# A minibinder against stress-induced-phosphoprotein 1 from Strongyloidea

Target, which may be one domain of the protein: MTGENCIKRDPKFVKGYIRKGAVLTAMREWTKAKRAYEDALTIDPSNVEAIEGLRNCFCSNDEDPEKARERALEDPEVQAILRDLGMRLLLEQMSQDPGAVREHLQNPDIAAKLLKLREAGIIQMR

Starting binder: SDRKEAMRLLRMFSKRFNKAFRRIEKMIEKGKASEAEKTRLNVELDVAKSILDKIAKLLDKMN

The predicted pose of the binder on its target:
Amino acid sequence: MTGENCIKRDPKFVKGYIRKGAVLTAMREWTKAKRAYEDALTIDPSNVEAIEGLRNCFCSNDEDPEKARERALEDPEVQAILRDLGMRLLLEQMSQDPGAVREHLQNPDIAAKLLKLREAGIIQMR
Amino acid sequence: SDRKEAMRLLRMFSKRFNKAFRRIEKMIEKGKASEAEKTRLNVELDVAKSILDKIAKLLDKMN
């Protein structure tokens, strides 16, 4: 057995996953936060902080997807993105050159718009 | 109502965009795509664009 494998099962590593989940929750990265808390529960299944973190992710993000969409429709920034000709251009670029999509996503303006839509629960991206 | 229709269209857009993006991720991962795969992607994206146009019109009407 190696020191790295022992470290990954160390109680300090559980706290690392919990801290990661908390940071991701504050950033409203709900899917990533959920995975971090689940990783903590893999090591310590009864960890109270991880259970509470996971419960918060479910209640805040996935409890009612229609409420998330309702909130998104009322957000002026989301409305602007949905009206934006840039979104239509992105969809066209995805159609014309799917292989270059990762390069287009490195554009900060495009990335920011897509990130906002993901945070609002409208789209899913890695 | 206009609000309920906007919600429905947004749900449909989400499904179309997410499916299209997953198709693109697979094409990039494999480094290739058949003509059938490209056609399915284009149909998905055409539908997504049509839905987005309808959403934009509804948002203008509601404001």

The structures and binding effects described here are computed, and none is an experimental finding.

## The face of helix 1

The first design mutates Phe17 to Leu in the binder's helix 1, and predicted affinity falls relative to the starting sequence, our initial template. The phenyl ring lies against target Leu91, Met94 and Ile123, whereas leucine keeps only Ile123. The smaller side chain probably cannot span this hydrophobic patch, and Phe17 stays.

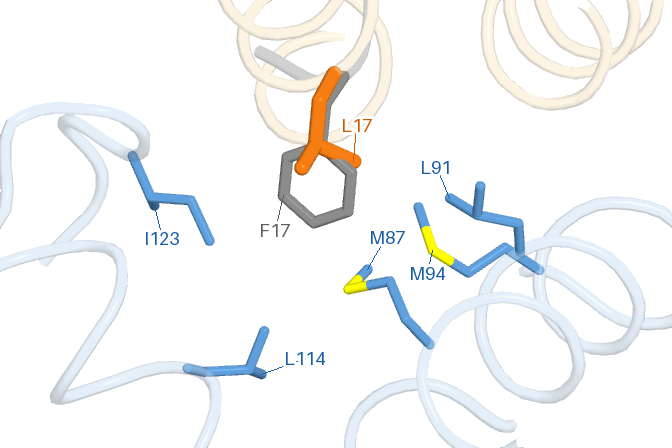
Phe17 to Leu beside target Leu91, Met94 and Ile123, with the old side chain gray, the new one orange and target residues blue. Only one of the repeated predictions is pictured each time, with dashes for its possible hydrogen bonds; the text follows the consensus of the predictions, so the two can differ.

Computing Leu10 to Ala against the template gives a strongly negative outcome for binding. Earlier in the same helix, Leu10 nestles among target Arg69, Leu73, Leu82 and Ile122. With alanine the binder cannot be placed reliably, which suggests that a methyl group leaves an important pocket unfilled.

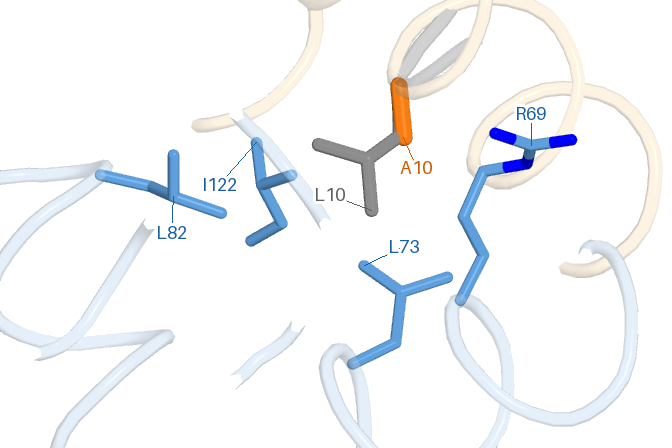
Leu10 to Ala, laid onto the earlier pose, with target Arg69, Leu73, Leu82 and Ile122.

Between Ala20 to Val and the template, the predicted binding advantage goes to the template. Ala20, in helix 1, has no consistent target contact, and valine only grazes target Met94. The contacts do not explain the loss, though valine's lower helix propensity could contribute.

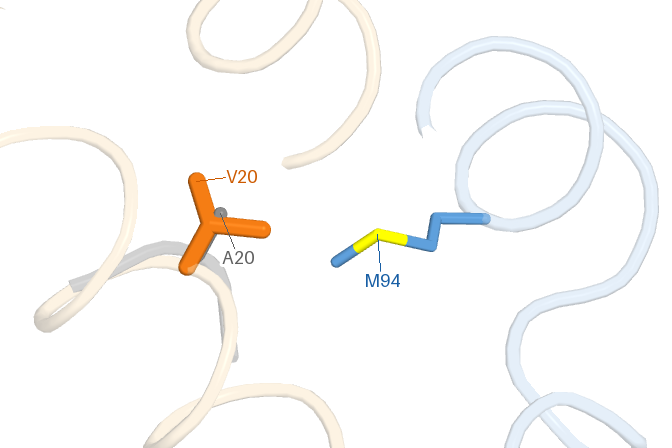
Ala20 to Val next to target Met94.

## Around target Arg88 and the loop at Gln124

For the Leu52 to His design, modelled affinity drops below the template's. Leu52, in helix 2, rests on target Leu82 and Arg88. Histidine hydrogen-bonds to the Leu82 backbone and contacts Met87, Arg88 and Leu91. Burying a polar ring among largely greasy neighbours may cost more than that bond repays.

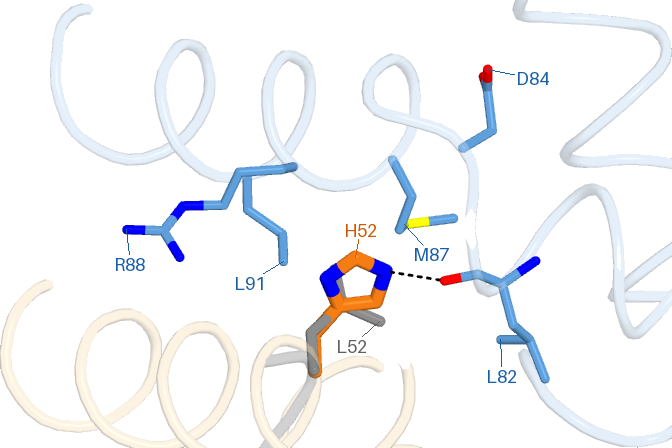
Leu52 to His, with the old binder laid onto the new pose, among target Leu82, Met87, Arg88 and Leu91.

Arg11 to Leu, Glu25 to Gln and Leu52 to Lys, computed together, are very unfavorable for binding. No trustworthy complex emerges. In the template's helix 1, Arg11 forms a salt bridge with target Glu66, and Glu25 only brushes target Arg126. Losing that bridge could hurt, as could putting a lysine beside target Arg88, but the effects cannot be separated.

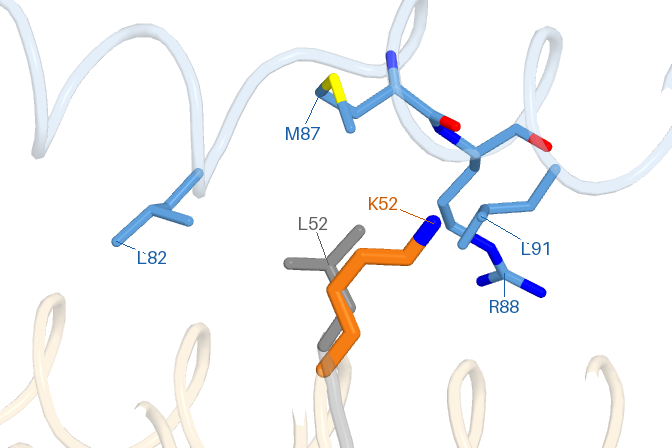
Leu52 to Lys, laid onto the earlier pose, with target Leu82, Met87, Arg88 and Leu91.

Set Asn18 to Asp against the template, and the mutant has the predicted binding advantage. This helix 1 residue meets a target loop, touching Ile123 and Gln124 and hydrogen-bonding to the Gln124 backbone. Aspartate keeps all that and adds a bond to the Met125 backbone, plausibly because a carboxylate is a good acceptor for backbone NH groups. Binder Glu25 also gains a salt bridge to target Arg102. This design becomes the template.

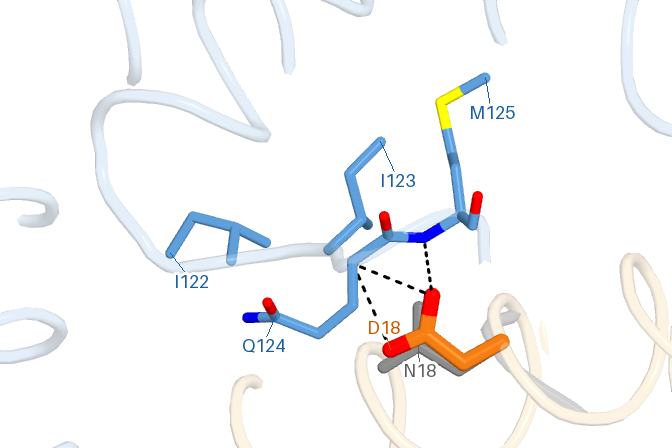
Asn18 to Asp beside target Ile122, Ile123, Gln124 and Met125.

With Phe21 to Tyr, Leu45 to His and Lys49 to Leu, predicted affinity falls sharply. The binder's placement becomes uncertain. In the template, Phe21 of helix 1 contacts target Leu105 and Met125. On helix 2, Leu45 covers target Met94 and Ser95, while Lys49 lies against Leu91 and pairs with Glu92. Adding polar groups at the hydrophobic positions 21 and 45 is a possible cause, but no single mutation can be blamed.

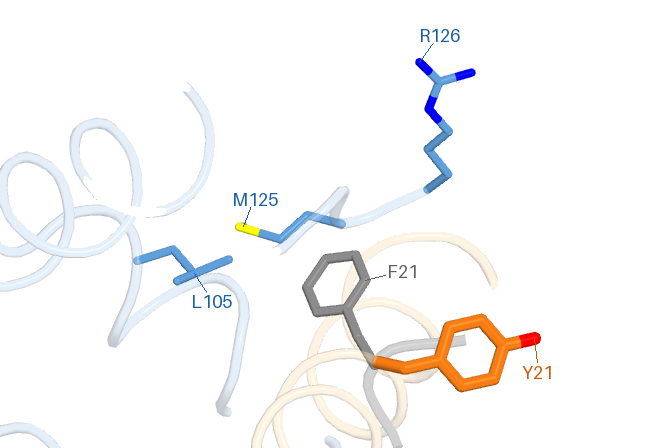
Phe21 to Tyr, laid onto the earlier pose, with target Leu105, Met125 and Arg126.

## The patch around target Leu82

The computed outcome of Leu59 to Phe is essentially flat for binding. Near the end of helix 2, leucine touches target Gln79 and Arg83, and the ring extends this to Leu73 and Leu82. Binder Leu10 meanwhile loses Leu82, so the design may simply trade one contact for another. The template keeps Leu59.

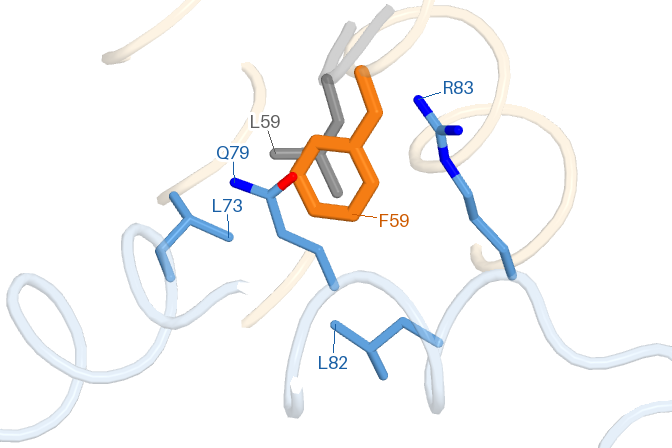
Leu59 to Phe among target Leu73, Gln79, Leu82 and Arg83.

Leu52 to Phe comes out ahead of the template in predicted binding. Here the leucine contacts target Arg88 and Leu91, with a backbone hydrogen bond to Arg88. Phenylalanine reaches Leu82 and Met87 as well, and binder Phe13 gains contact with Leu91. Histidine touched the same target residues and fared worse, so the site seems to reward a ring that is nonpolar. Phe52 joins Asp18 in the template.

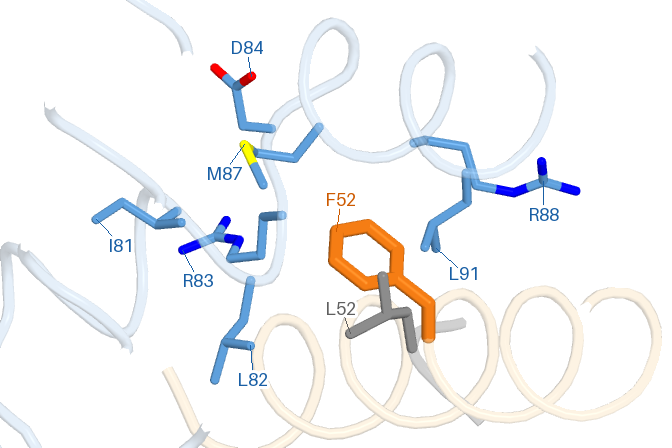
Leu52 to Phe with target Leu82, Met87, Arg88 and Leu91.

For Leu10 to Met, modelled affinity is far below the template's. Methionine retains target Arg69, Leu73 and Ile122 but lets go of Leu82, a small change to explain so large a loss. Taken with the alanine result, it suggests that this pocket needs leucine's branched shape as well as its hydrophobicity.

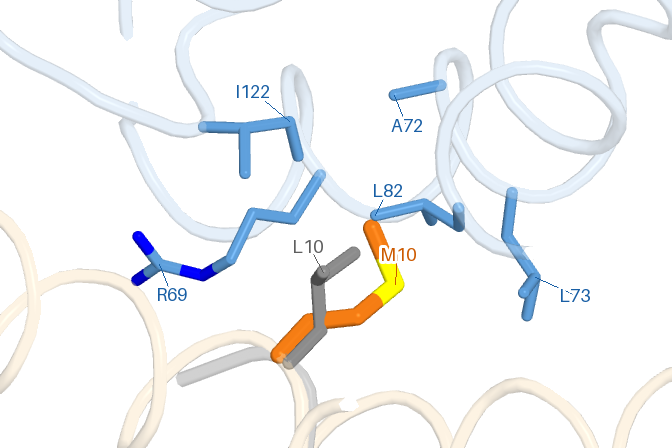
Leu10 to Met among target Arg69, Ala72, Leu73, Leu82 and Ile122.

## Along the target from Glu92 to Arg102

Computed as a set, Asp18 to Asn, Ile28 to Met and Lys49 to Leu are negative for binding. Asn18 gives up the bond to the target's Met125 backbone, and Met28, late in helix 1, still touches target Arg102. Leu49 keeps lysine's packing against target Arg88, Leu91 and Glu92, without the Glu92 salt bridge or the hydrogen bond to Ser95. Undoing Asp18 probably contributes, but the result says little about Leu49 itself.

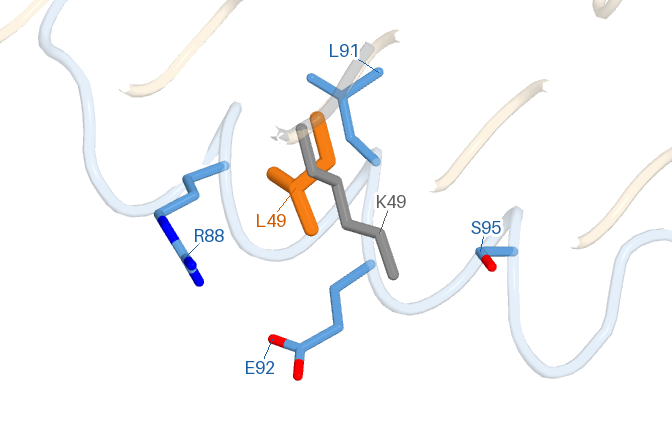
Lys49 to Leu with target Arg88, Leu91, Glu92 and Ser95.

When Ile28 to Met is compared on its own, the template holds the predicted advantage. Isoleucine leans on target Arg102, whereas methionine now lies against Gly99, and the salt bridge from binder Glu25 to Arg102 disappears. The more rigid, branched side chain may support the arginine better.

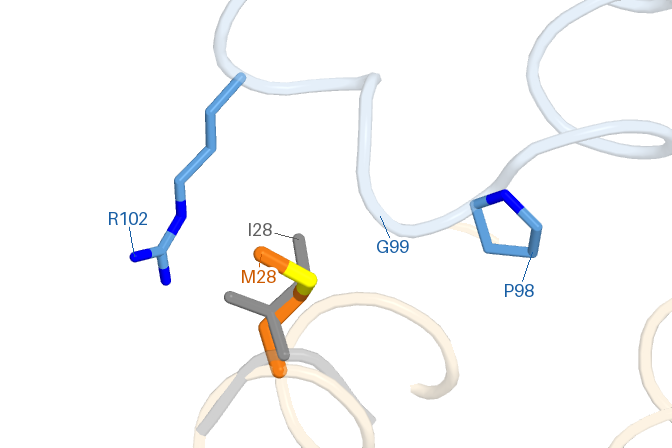
Ile28 to Met near target Pro98, Gly99 and Arg102.

For the design combining Leu45 to Ala, Asp46 to Lys and Lys49 to Leu, all in helix 2, predicted affinity rises. Ala45 still contacts target Met94 and Ser95, and Lys46 skims Ser95 where aspartate had no lasting contact. Leu49 again replaces lysine's polar bonds with packing alone against target Arg88, Leu91 and Glu92. The Glu25 bridge to target Arg102 is lost here too, so it is evidently dispensable. Closer nonpolar packing might explain the gain, but the credit belongs to the group, and all three mutations pass into the template.

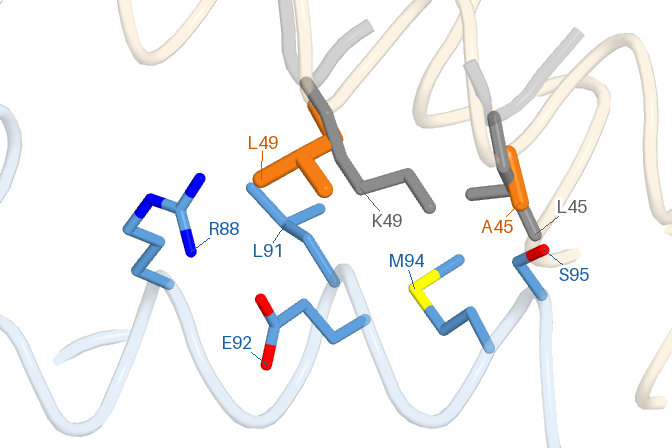
Lys49 to Leu and Leu45 to Ala with target Arg88, Leu91, Glu92, Met94 and Ser95.

## Both helices around target Leu91

The calculation for Ala6 to Gly, Phe17 to Trp and Asp53 to Glu comes out unfavorable for binding. Gly6, early in helix 1, nearly loses alanine's contact with target Leu73. Trp17 adds target Leu90, Leu114 and a bond to the Gln124 backbone, but neighbouring binder Asp18 loses its Met125 bond. Glu53, in helix 2, keeps the salt bridge to target Arg88 while approaching the like charge of Glu92. Any of these could contribute, and a wider footprint does not guarantee a gain.

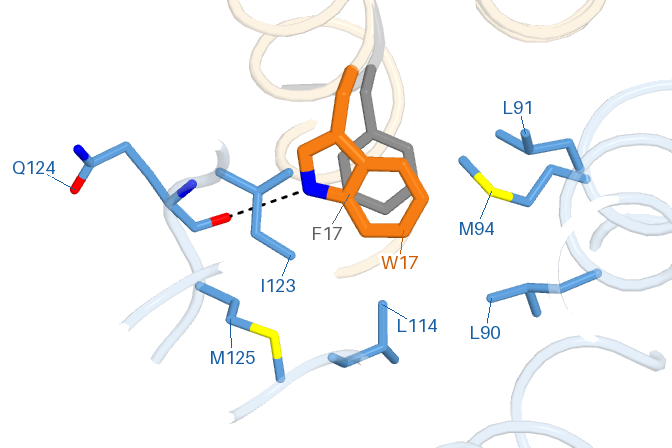
Phe17 to Trp among target Leu90, Leu91, Met94, Leu114, Ile123, Gln124 and Met125.

Against Asp18 to Asn, Leu49 to Lys and Phe52 to Leu together, the template is predicted to bind better. All three restore starting residues. Asn18 lacks the bond to target Met125, Lys49 packs much as leucine did without regaining its salt bridge, and Leu52 loses target Met87 and Leu91. This agrees with the single mutations at 18 and 52, though it leaves the share of position 49 open.

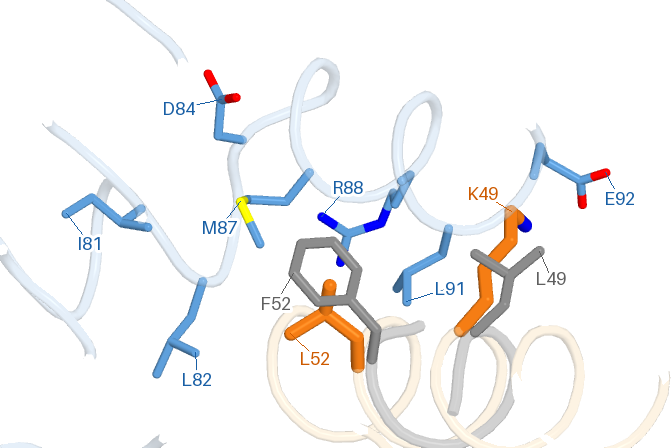
Phe52 to Leu and Leu49 to Lys with target Leu82, Met87, Arg88, Leu91 and Glu92.

With Ala45 to Lys, Leu49 to Ile and Asp53 to Gly, modelled affinity drops steeply. Lys45 keeps target Met94 and Ser95 and adds a bond to the Met94 backbone. However, Ile49 no longer reaches target Arg88, and Gly53 gives up the salt bridge to it. Releasing that arginine while putting a flexible glycine into helix 2 is a plausible explanation, though none of these mutations is tested alone.

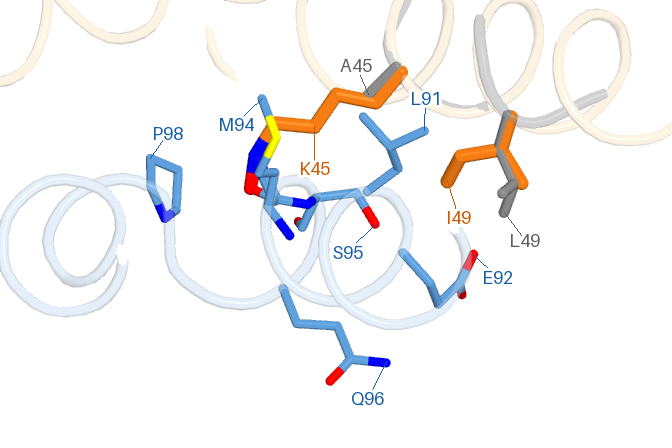
Ala45 to Lys and Leu49 to Ile, with the old binder laid onto the new pose, near target Leu91, Glu92, Met94 and Ser95.

## Small and polar positions on helix 1

Computed against the template, Ala6 to Val makes little difference to binding. Both side chains touch target Leu73, so this edge position seems to accept a little extra bulk without profiting from it. Ala6 is retained.

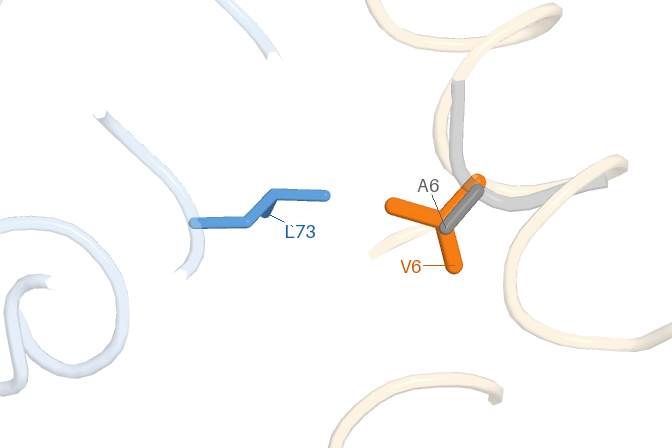
Ala6 to Val beside target Leu73.

Asp18 to Glu leaves the predicted advantage with the template. Glutamate holds on to target Ile123 and Gln124, including the Gln124 backbone bond, but misses the bond to Met125, as asparagine does. Charge alone is apparently insufficient, and the extra methylene probably carries the carboxylate out of position.

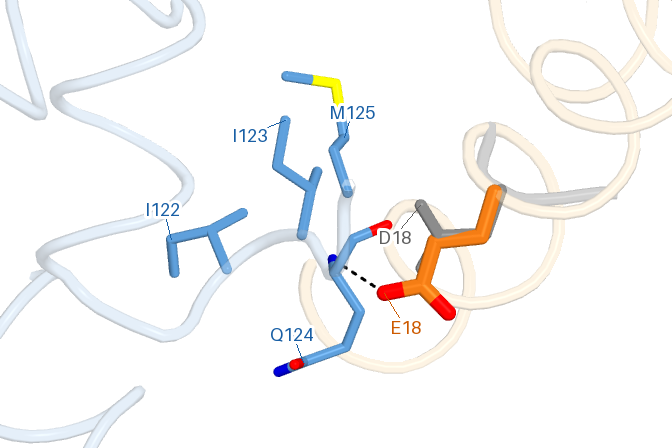
Asp18 to Glu beside target Ile122, Ile123, Gln124 and Met125.

For Ala20 to Glu, predicted affinity falls by a wide margin. Either residue makes only glancing contact with target Met94, so the direct contacts offer no explanation, although binder Ala6, Phe13 and Asn63 lose target contacts elsewhere. Since valine also fares worse, there may be little room here for anything larger than alanine, particularly a charged group.

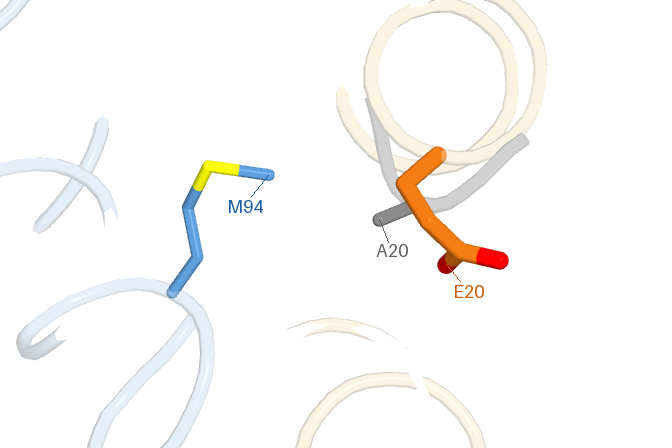
Ala20 to Glu next to target Met94.

## What the target wants from a binder

The best design overall carries Asn18 to Asp, Leu45 to Ala, Asp46 to Lys, Lys49 to Leu and Leu52 to Phe. It is predicted to bind far better than the starting sequence, with a confidently modelled interface.

Its sequence: SDRKEAMRLLRMFSKRFDKAFRRIEKMIEKGKASEAEKTRLNVEAKVALSIFDKIAKLLDKMN

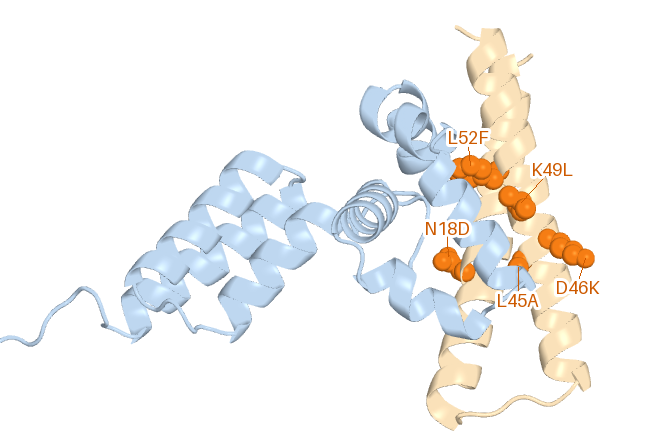
The whole final complex, with the target pale blue, the binder pale orange and the side chains that differ from the start as orange spheres.

The predictions favor a closely fitted hydrophobic face across both binder helices. Leu10 fills the pocket formed by target Arg69, Leu73, Leu82 and Ile122. Phe17 spans target Leu91, Met94 and Ile123, and Phe52 supplies a nonpolar ring against Leu82, Met87, Arg88 and Leu91. Branched Ile28 is preferred to methionine beside target Arg102. Ala45, Lys46 and Leu49 are favored as a set.

The clearest polar preference is for Asp18, a short carboxylate that reaches the backbone of target Gln124 and Met125. Binder Arg3, Arg11, Asp53 and Asp60 form salt bridges with target Glu74, Glu66, Arg88 and Arg83 respectively, although their individual worth is untested, as is that of the packing by Phe21.

The predictions argue against shrinking or reshaping Leu10, shrinking Phe17, placing a polar side chain at 52, lengthening or neutralizing Asp18, and enlarging Ala20. Modest extra bulk at 6 or 59 is tolerated but brings no expected gain.